Target, a putative PIN family toxin component of a toxin-antitoxin system from candidate phyla bacteria: MRVVFDTNILISAFLWQKRLKLIYQAIRQNQLTPCFTKETWDEFLRALAYPKFKKQILKIGIAPDEITRLITSRYYFIPLTPEISVIKDDPSDNNILSAALVTKSEFIISGDRHLLSLKKFVDIPILSPQQFLKRFKKSKTQK

Starting antibody Fv: VH: QVQLQQSDAELVKPGASVKISCKASGYPFMLRFNHWVKQKPEQGLEWIGYIEPWDDDTKYNEKFKGKATLTADKSSSTAYMQLNSLTSEDSAVYFCKMGFTEYWGQGTTLTVSS VL: DIVMTQSQKFMSTSLGNRVSVTCKASQNVKPVLAWFQQKPGQSPKTLIYSASIRASGVPDRFTGSGSGTDFTLTINNVQSEDLAEYFCQQLGGGPTTFGGGTKLEIK

A model of the two together, with the target as the first chain:
Amino acid sequence: MRVVFDTNILISAFLWQKRLKLIYQAIRQNQLTPCFTKETWDEFLRALAYPKFKKQILKIGIAPDEITRLITSRYYFIPLTPEISVIKDDPSDNNILSAALVTKSEFIISGDRHLLSLKKFVDIPILSPQQFLKRFKKSKTQK
Amino acid sequence: QVQLQQSDAELVKPGASVKISCKASGYPFMLRFNHWVKQKPEQGLEWIGYIEPWDDDTKYNEKFKGKATLTADKSSSTAYMQLNSLTSEDSAVYFCKMGFTEYWGQGTTLTVSS
Amino acid sequence: DIVMTQSQKFMSTSLGNRVSVTCKASQNVKPVLAWFQQKPGQSPKTLIYSASIRASGVPDRFTGSGSGTDFTLTINNVQSEDLAEYFCQQLGGGPTTFGGGTKLEIK
Repeated sequence: MRVVFDTNILISAFLWQKRLKLIYQAIRQNQLTPCFTKETWDEFLRALAYPKFKKQILKIGIAPDEITRLITSRYYFIPLTPEISVIKDDPSDNNILSAALVTKSEFIISGDRHLLSLKKFVDIPILSPQQFLKRFKKSKTQK
Repeated sequence: QVQLQQSDAELVKPGASVKISCKASGYPFMLRFNHWVKQKPEQGLEWIGYIEPWDDDTKYNEKFKGKATLTADKSSSTAYMQLNSLTSEDSAVYFCKMGFTEYWGQGTTLTVSS
Repeated sequence: DIVMTQSQKFMSTSLGNRVSVTCKASQNVKPVLAWFQQKPGQSPKTLIYSASIRASGVPDRFTGSGSGTDFTLTINNVQSEDLAEYFCQQLGGGPTTFGGGTKLEIK
């Protein structure tokens, strides 16, 4: 199942294993395929250096390249990005919507209220992690 | 592999109703949008609407409101389109499709003839 | 509604040639645009999505270009199996709409 993650949600799944443990496990088990373009991948790599993530990485003793190696062993990557301008003056959100479209992702998983208020983009539901996990668990019991 | 199997061609009289089925296999039916498209000879393609099986959310092209009714049966992984008050203008090939660009059914030919 | 115009209803070419099918939107569709091939008696098949991304299994002689309102499907080295009708579809605004189609004939 191909999905685009908000960068913060994806990093948090590796660093804070309470609510997001199921997302981490599903990626590790090849049940979820995180999808990227060049722009969203570069953002993900930059975000690993943010003070809030860097502090947690040091605290738990995980190497940032362990996170990136797991993701690159699982991910679906499109190196080209079409220009998409759906949300005025929000390049980060437009990059997420663009990545979902070009990778043919089935869901966008975000904690951002602005993205969540859209509810869907071109048949791609935009869900919180909790909303997504509800659908994901139910789909596993349906043949 | 993902497959969309549509019901057989139909020959019906004006004023009748018809229900076209689209059975999906090879993917989680409740997680994807189901679209319907009309094709008349030499007139190209018209989008009818979609249904999202997760919560039965529907959206219709204004031209087809009242003409078409979209439903989904999650237990059978089948989408349905009902066309009401049929006229000769409803004679066309109707396609179901999953998502915007990915998978098309084989089409169902509808002939409305007196 | 966004009107999609394919001004060339018919095109004729020879094997090995390059042809361009054009599609014009009545307003900016933010390159959320697809191209389909439909051979006689068959369902449409996706060639290009997001204006320029080839669908899986589509030969690289098919390319999509353009943005805003003007879009082009280019077929290089035309083959006999390319005899088909070609449609654009916008997904960038309002109800999704299709172009009227362009029939490609091969001499």

The site combines a loop stretch at Lys120 to Asp123, a patch around Leu101 to Glu106, and a helix carrying Arg135 and Ser139. HC and LC mark the antibody's heavy and light chains, each numbered sequentially, and residues without a chain label are the target's. All structures and effects on binding here are computed, not measured.

Round 1 changes HC glutamate 52 to glutamine and LC isoleucine 53 to threonine. The variant ranks worse and cannot be placed reliably on the target. HC Glu52 forms salt bridges with Lys120 and Arg135, while LC Ile53 only grazes Val102. Removing the charge between two basic residues is the likelier cause, though neither substitution is tested alone.

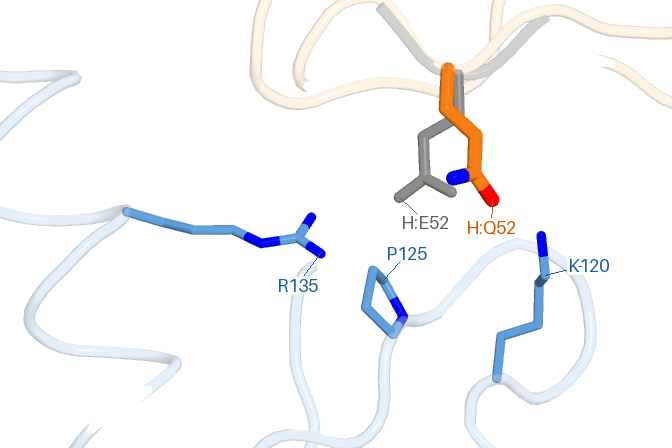
HC glutamate 52 to glutamine, overlaid on the earlier pose near Lys120, Pro125 and Arg135, with the old side chain gray, the new one orange and target residues blue. Throughout, dashed lines are the polar contacts of just the one model drawn; the text goes by what most predictions agree on, which may be fewer bonds.

Round 2 takes HC glycine 99 to asparagine, and the modelled interaction gets stronger. The glycine in CDR-H3 hardly reaches Asp123, whereas asparagine rests against it and forms a hydrogen bond. An amide is a natural partner for a carboxylate, which probably outweighs the loss of a backbone hydrogen bond between HC Lys74 and Gln142. This becomes the parent sequence.

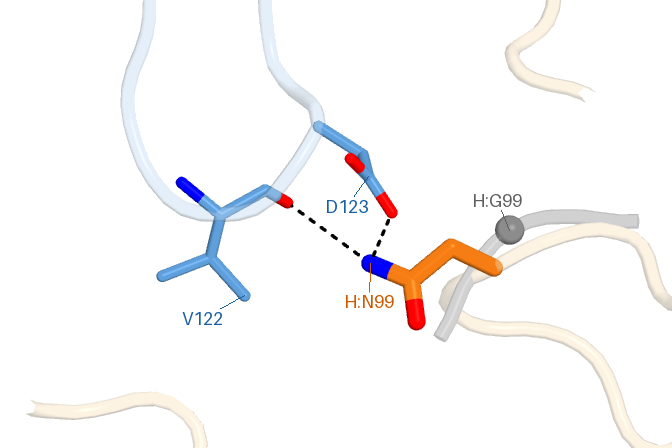
HC glycine 99 to asparagine, with Val122 and Asp123.

Round 3 combines HC leucine 31 to methionine, HC phenylalanine 33 to glutamine, HC tryptophan 54 to phenylalanine and LC valine 32 to alanine. It ranks far worse, with no dependable pose. In the parent sequence, HC Leu31 and HC Trp54 lie against the Arg135 helix, HC Phe33 covers Lys120, Asp123 and Pro125, and LC Val32 meets Leu101 and Val122. Disturbing so much packing at once could explain the drop.

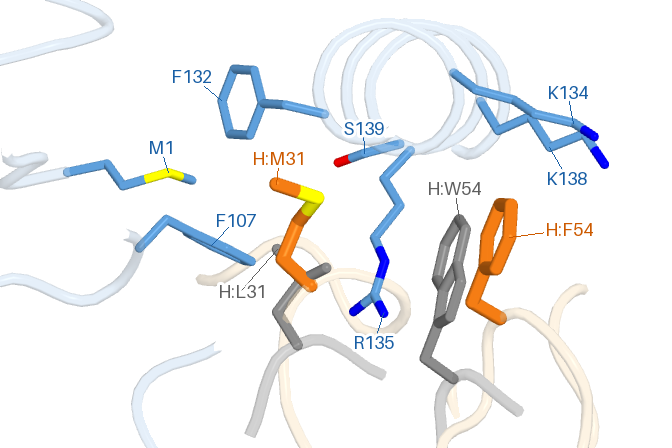
HC leucine 31 to methionine and HC tryptophan 54 to phenylalanine, near Phe107, Lys134, Arg135, Lys138 and Ser139.

In round 4, HC phenylalanine 33 to tryptophan comes with LC serine 50 to threonine. The modelled interaction gets much weaker, and the pose is uncertain. Tryptophan may be too large for the space beside Asp123 and Pro125. However, LC Ser50 sits just within reach of Pro82, Leu101 and Val102, so an extra methyl there could also interfere.

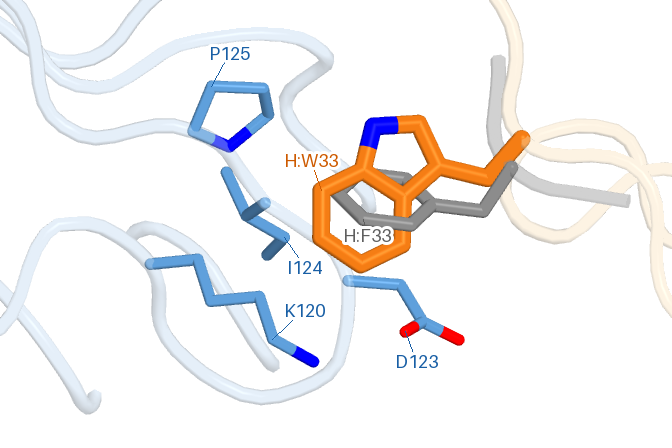
HC phenylalanine 33 to tryptophan, with Lys120, Asp123, Ile124 and Pro125.

Round 5 pairs HC threonine 101 to valine with LC tyrosine 49 to tryptophan, and the ranking holds about level. HC Val101 gives up a marginal contact with Lys104. At LC 49, a framework position, tryptophan still leans on Lys104 but loses the Val102 packing, and the hydrogen bond moves from the backbone of Val102 to that of Leu101. Either aromatic donor seems to serve, and the parent sequence stays.

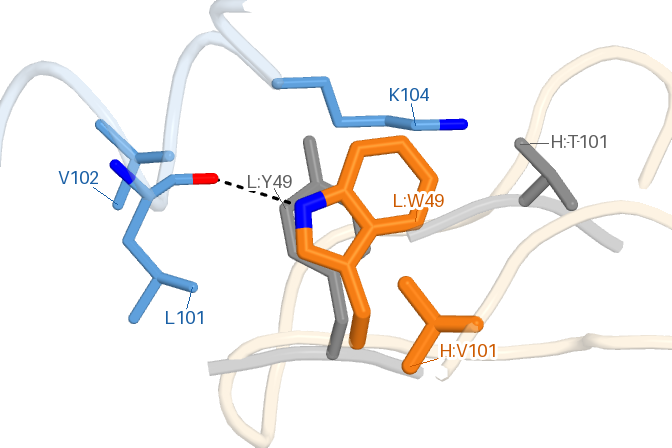
LC tyrosine 49 to tryptophan and HC threonine 101 to valine, with Leu101, Val102 and Lys104.

Round 6 changes HC asparagine 99 to serine and HC phenylalanine 100 to tryptophan, which ranks worse. The shorter serine touches Asp123 without hydrogen bonding to it. Tryptophan keeps Val122 and Asp123 but trades Ile124 for Leu101. HC Tyr50 also loses its hydrogen bond to Lys120, and LC Tyr49 its packing on Val102, suggesting a wider shift in the fit.

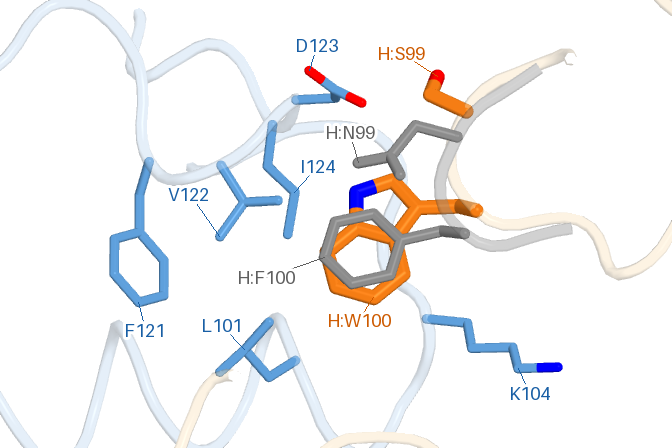
HC phenylalanine 100 to tryptophan and HC asparagine 99 to serine, near Leu101, Lys104 and Phe121 to Ile124.

Round 7 tries LC valine 32 to leucine, and the modelled interaction is essentially unchanged. The longer side chain adds Phe121 to its contacts with Leu101 and Val122, while LC Ile53 replaces LC Tyr49 against Val102. This hydrophobic patch apparently has room for leucine without rewarding it, so the substitution is not kept here.

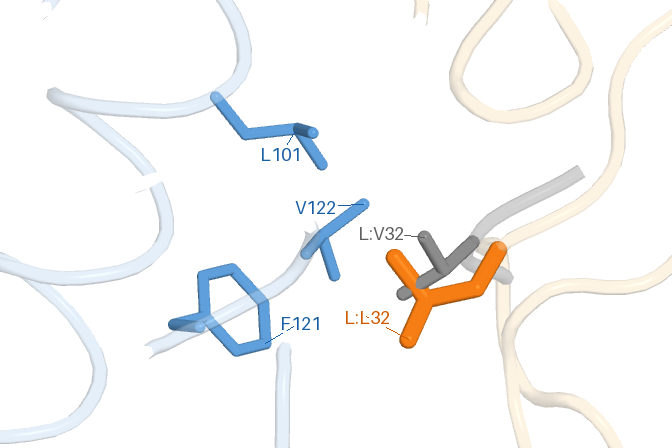
LC valine 32 to leucine, with Leu101, Phe121 and Val122.

With HC aspartate 57 to tryptophan and LC leucine 91 to isoleucine, round 8 ranks far worse. No convincing pose emerges. HC Asp57 forms a salt bridge with Lys120, which a bulky neutral ring cannot replace, whereas LC Leu91 only brushes Val122. I suspect the lost acid, but the pair cannot be separated.

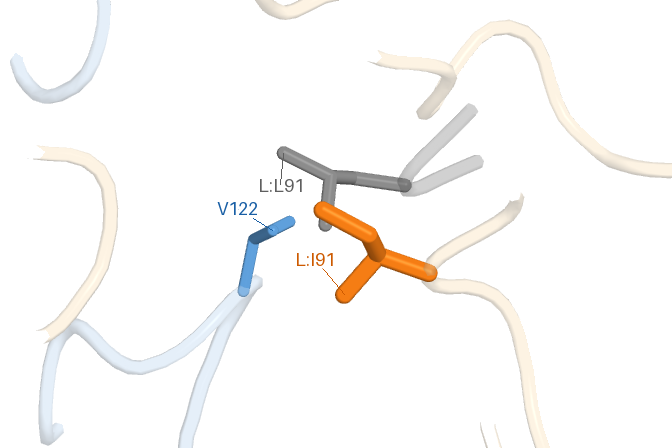
LC leucine 91 to isoleucine, with Val122.

Round 9 makes four HC substitutions: methionine 30 to leucine, arginine 32 to histidine, asparagine 99 to serine and phenylalanine 100 to tryptophan. The modelled interaction gets weaker. HC Leu30 contacts Lys138 instead of Gln142, and HC His32 swaps the Glu106 salt bridge for a hydrogen bond. HC Ser99 scarcely reaches Asp123, and HC Trp100 has no consistent contact. As in round 6, a looser hold around Asp123 is a plausible cause.

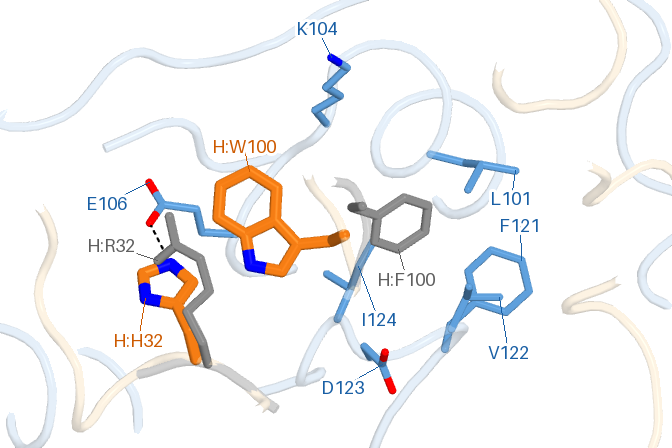
HC phenylalanine 100 to tryptophan and HC arginine 32 to histidine, near Leu101, Lys104, Glu106 and Phe121 to Ile124.

Round 10, HC phenylalanine 33 to proline plus LC proline 95 to serine, ranks worse. HC Pro33 retains Asp123 but cannot span Lys120 and Pro125 as the aromatic ring does. Packing also disappears between HC Asn99 and Asp123, and between LC Val32 and Val122. LC 95 makes no stable contact either way, though it could affect loop shape.

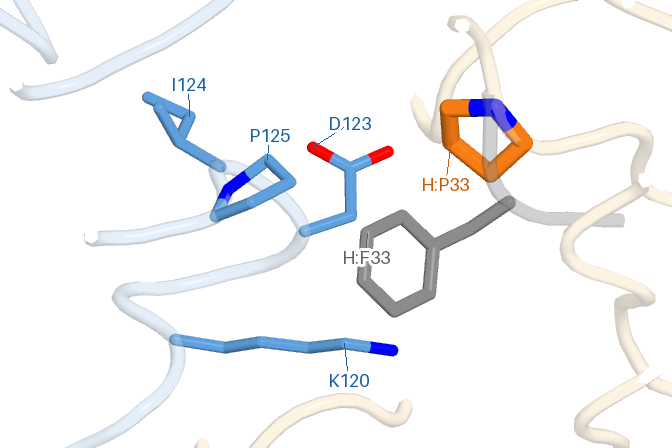
HC phenylalanine 33 to proline, with Lys120, Asp123, Ile124 and Pro125.

Round 11 changes HC leucine 31 to asparagine and HC arginine 32 to lysine, and the modelled interaction gets stronger. HC Asn31 keeps Phe107 but drops the leucine's contacts with Arg135 and Ser139. HC Lys32 only skims Glu106, where arginine makes a salt bridge. These thinner contacts do not explain the gain. Both substitutions enter the parent sequence.

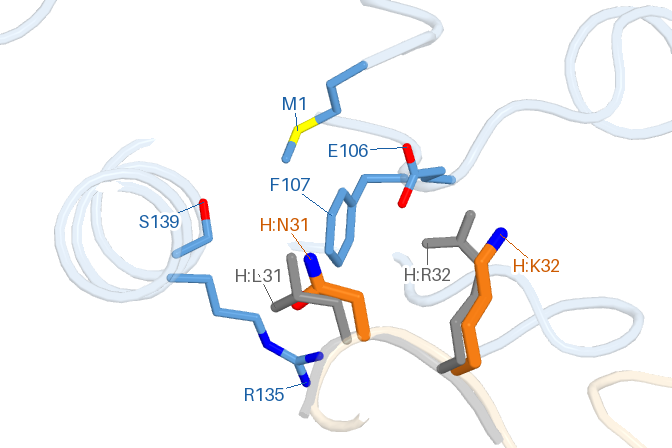
HC leucine 31 to asparagine and HC arginine 32 to lysine, with Met1, Glu106, Phe107, Arg135 and Ser139.

Round 12 brings HC proline 28 to threonine and LC lysine 30 to glutamine. It ranks better. HC Thr28 gains a light touch on Ser139, and nearby HC Met30 now settles against Lys138 and Gln142. At LC 30, faint contacts move from Glu83 and Ile84 to Ser85 and Val86. Better seating of CDR-H1 on the helix may be responsible, and both are carried forward.

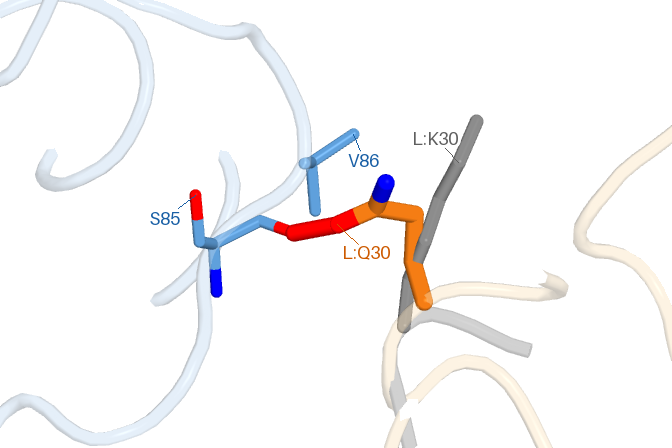
LC lysine 30 to glutamine, with Ser85 and Val86.

Round 13 combines HC phenylalanine 100 to aspartate with LC proline 31 to valine, LC valine 32 to leucine and LC alanine 55 to aspartate. The modelled interaction gets stronger, and all four join the parent sequence.

LC Asp55 makes a salt bridge with Lys104 where alanine has no lasting contact. LC Val31 moves from Ile84 to Pro82, LC Leu32 from Val122 to Leu101 and Phe121, and LC Gln30 now packs against Ser85. HC Asp100 keeps a backbone hydrogen bond to Asp123, but sheds the ring's packing and puts two negative charges close together. HC Glu52 also loses its Lys120 salt bridge. The LC gains may outweigh these costs, but no single substitution can be credited.

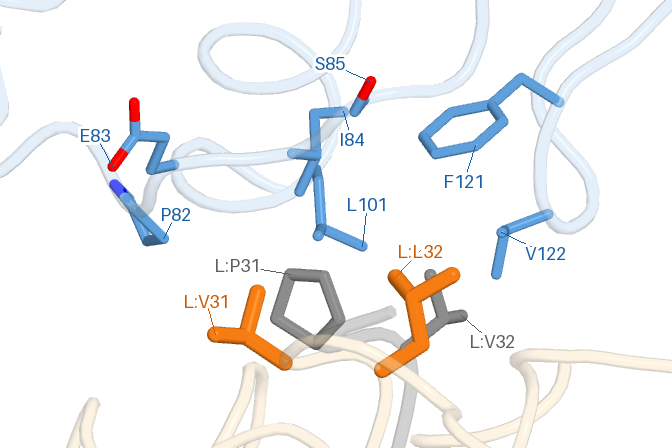
LC proline 31 to valine and LC valine 32 to leucine, near Pro82 to Ser85, Leu101, Phe121 and Val122.

Round 14 swaps HC tryptophan 54 to tyrosine and ranks about the same. The smaller ring stays on Arg135 but leaves Lys138, and HC Asn31 loses a hydrogen bond to Ser139. Those contacts appear dispensable here. The parent sequence keeps tryptophan.

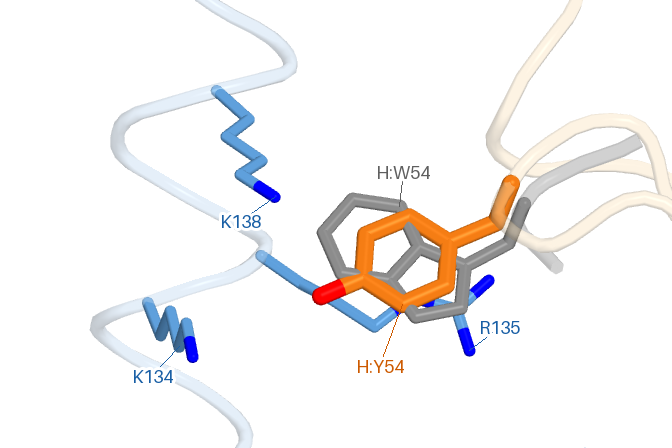
HC tryptophan 54 to tyrosine, with Lys134, Arg135 and Lys138.

In round 15, LC leucine 91 to tyrosine and LC glycine 94 to aspartate leave the modelled interaction about where it is. LC Tyr91 reaches Leu101 as well as Val122, while LC 94 stays unengaged. HC Glu52 regains its Lys120 salt bridge and LC Ile53 meets Val102, yet the extra contacts bring no clear benefit. Neither substitution is kept.

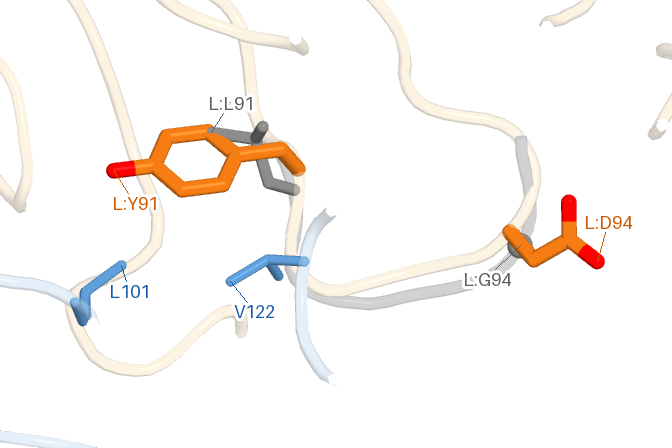
LC leucine 91 to tyrosine and LC glycine 94 to aspartate, with Leu101 and Val122.

The best design comes from round 13. It ranks far better than the start, and its interface is predicted with confidence.

Its sequence: VH: QVQLQQSDAELVKPGASVKISCKASGYTFMNKFNHWVKQKPEQGLEWIGYIEPWDDDTKYNEKFKGKATLTADKSSSTAYMQLNSLTSEDSAVYFCKMNDTEYWGQGTTLTVSS VL: DIVMTQSQKFMSTSLGNRVSVTCKASQNVQVLLAWFQQKPGQSPKTLIYSASIRDSGVPDRFTGSGSGTDFTLTINNVQSEDLAEYFCQQLGGGPTTFGGGTKLEIK

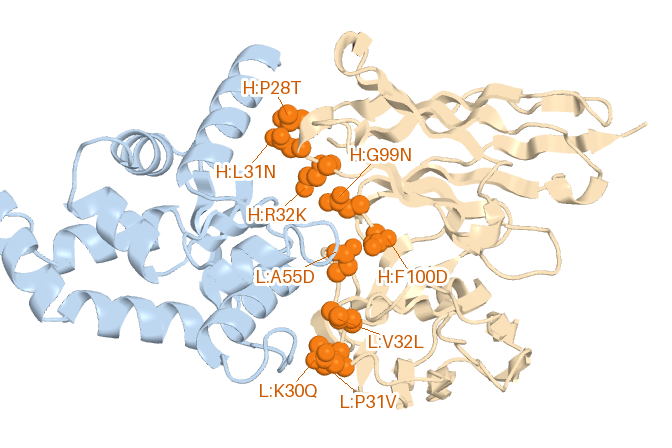
The whole final complex, with the target pale blue, the antibody pale orange and side chains that differ from the start as orange spheres.

The predictions favor a binder that surrounds Asp123 with phenylalanine at HC 33, histidine at HC 35 and asparagine at HC 99, the only position improved by a lone substitution. They also favor acids facing the target's basic residues: HC Glu52 at Arg135, HC Asp57 at Lys120 and LC Asp55 at Lys104. Along the helix and toward Glu106, the preferred CDR-H1 combines HC Thr28, Met30, Asn31 and Lys32.

Elsewhere the predictions allow some choice. Tryptophan or tyrosine serves at HC 54 against Arg135, and at LC 49 beside Lys104. The patch of Leu101, Phe121 and Val122 accepts valine or leucine at LC 32 and leucine or tyrosine at LC 91, with no evident reward for extra bulk. What the predictions disfavor, always in combination with other substitutions, is replacing HC Phe33, removing the acid at HC 52 or 57, and pairing serine at HC 99 with tryptophan at HC 100.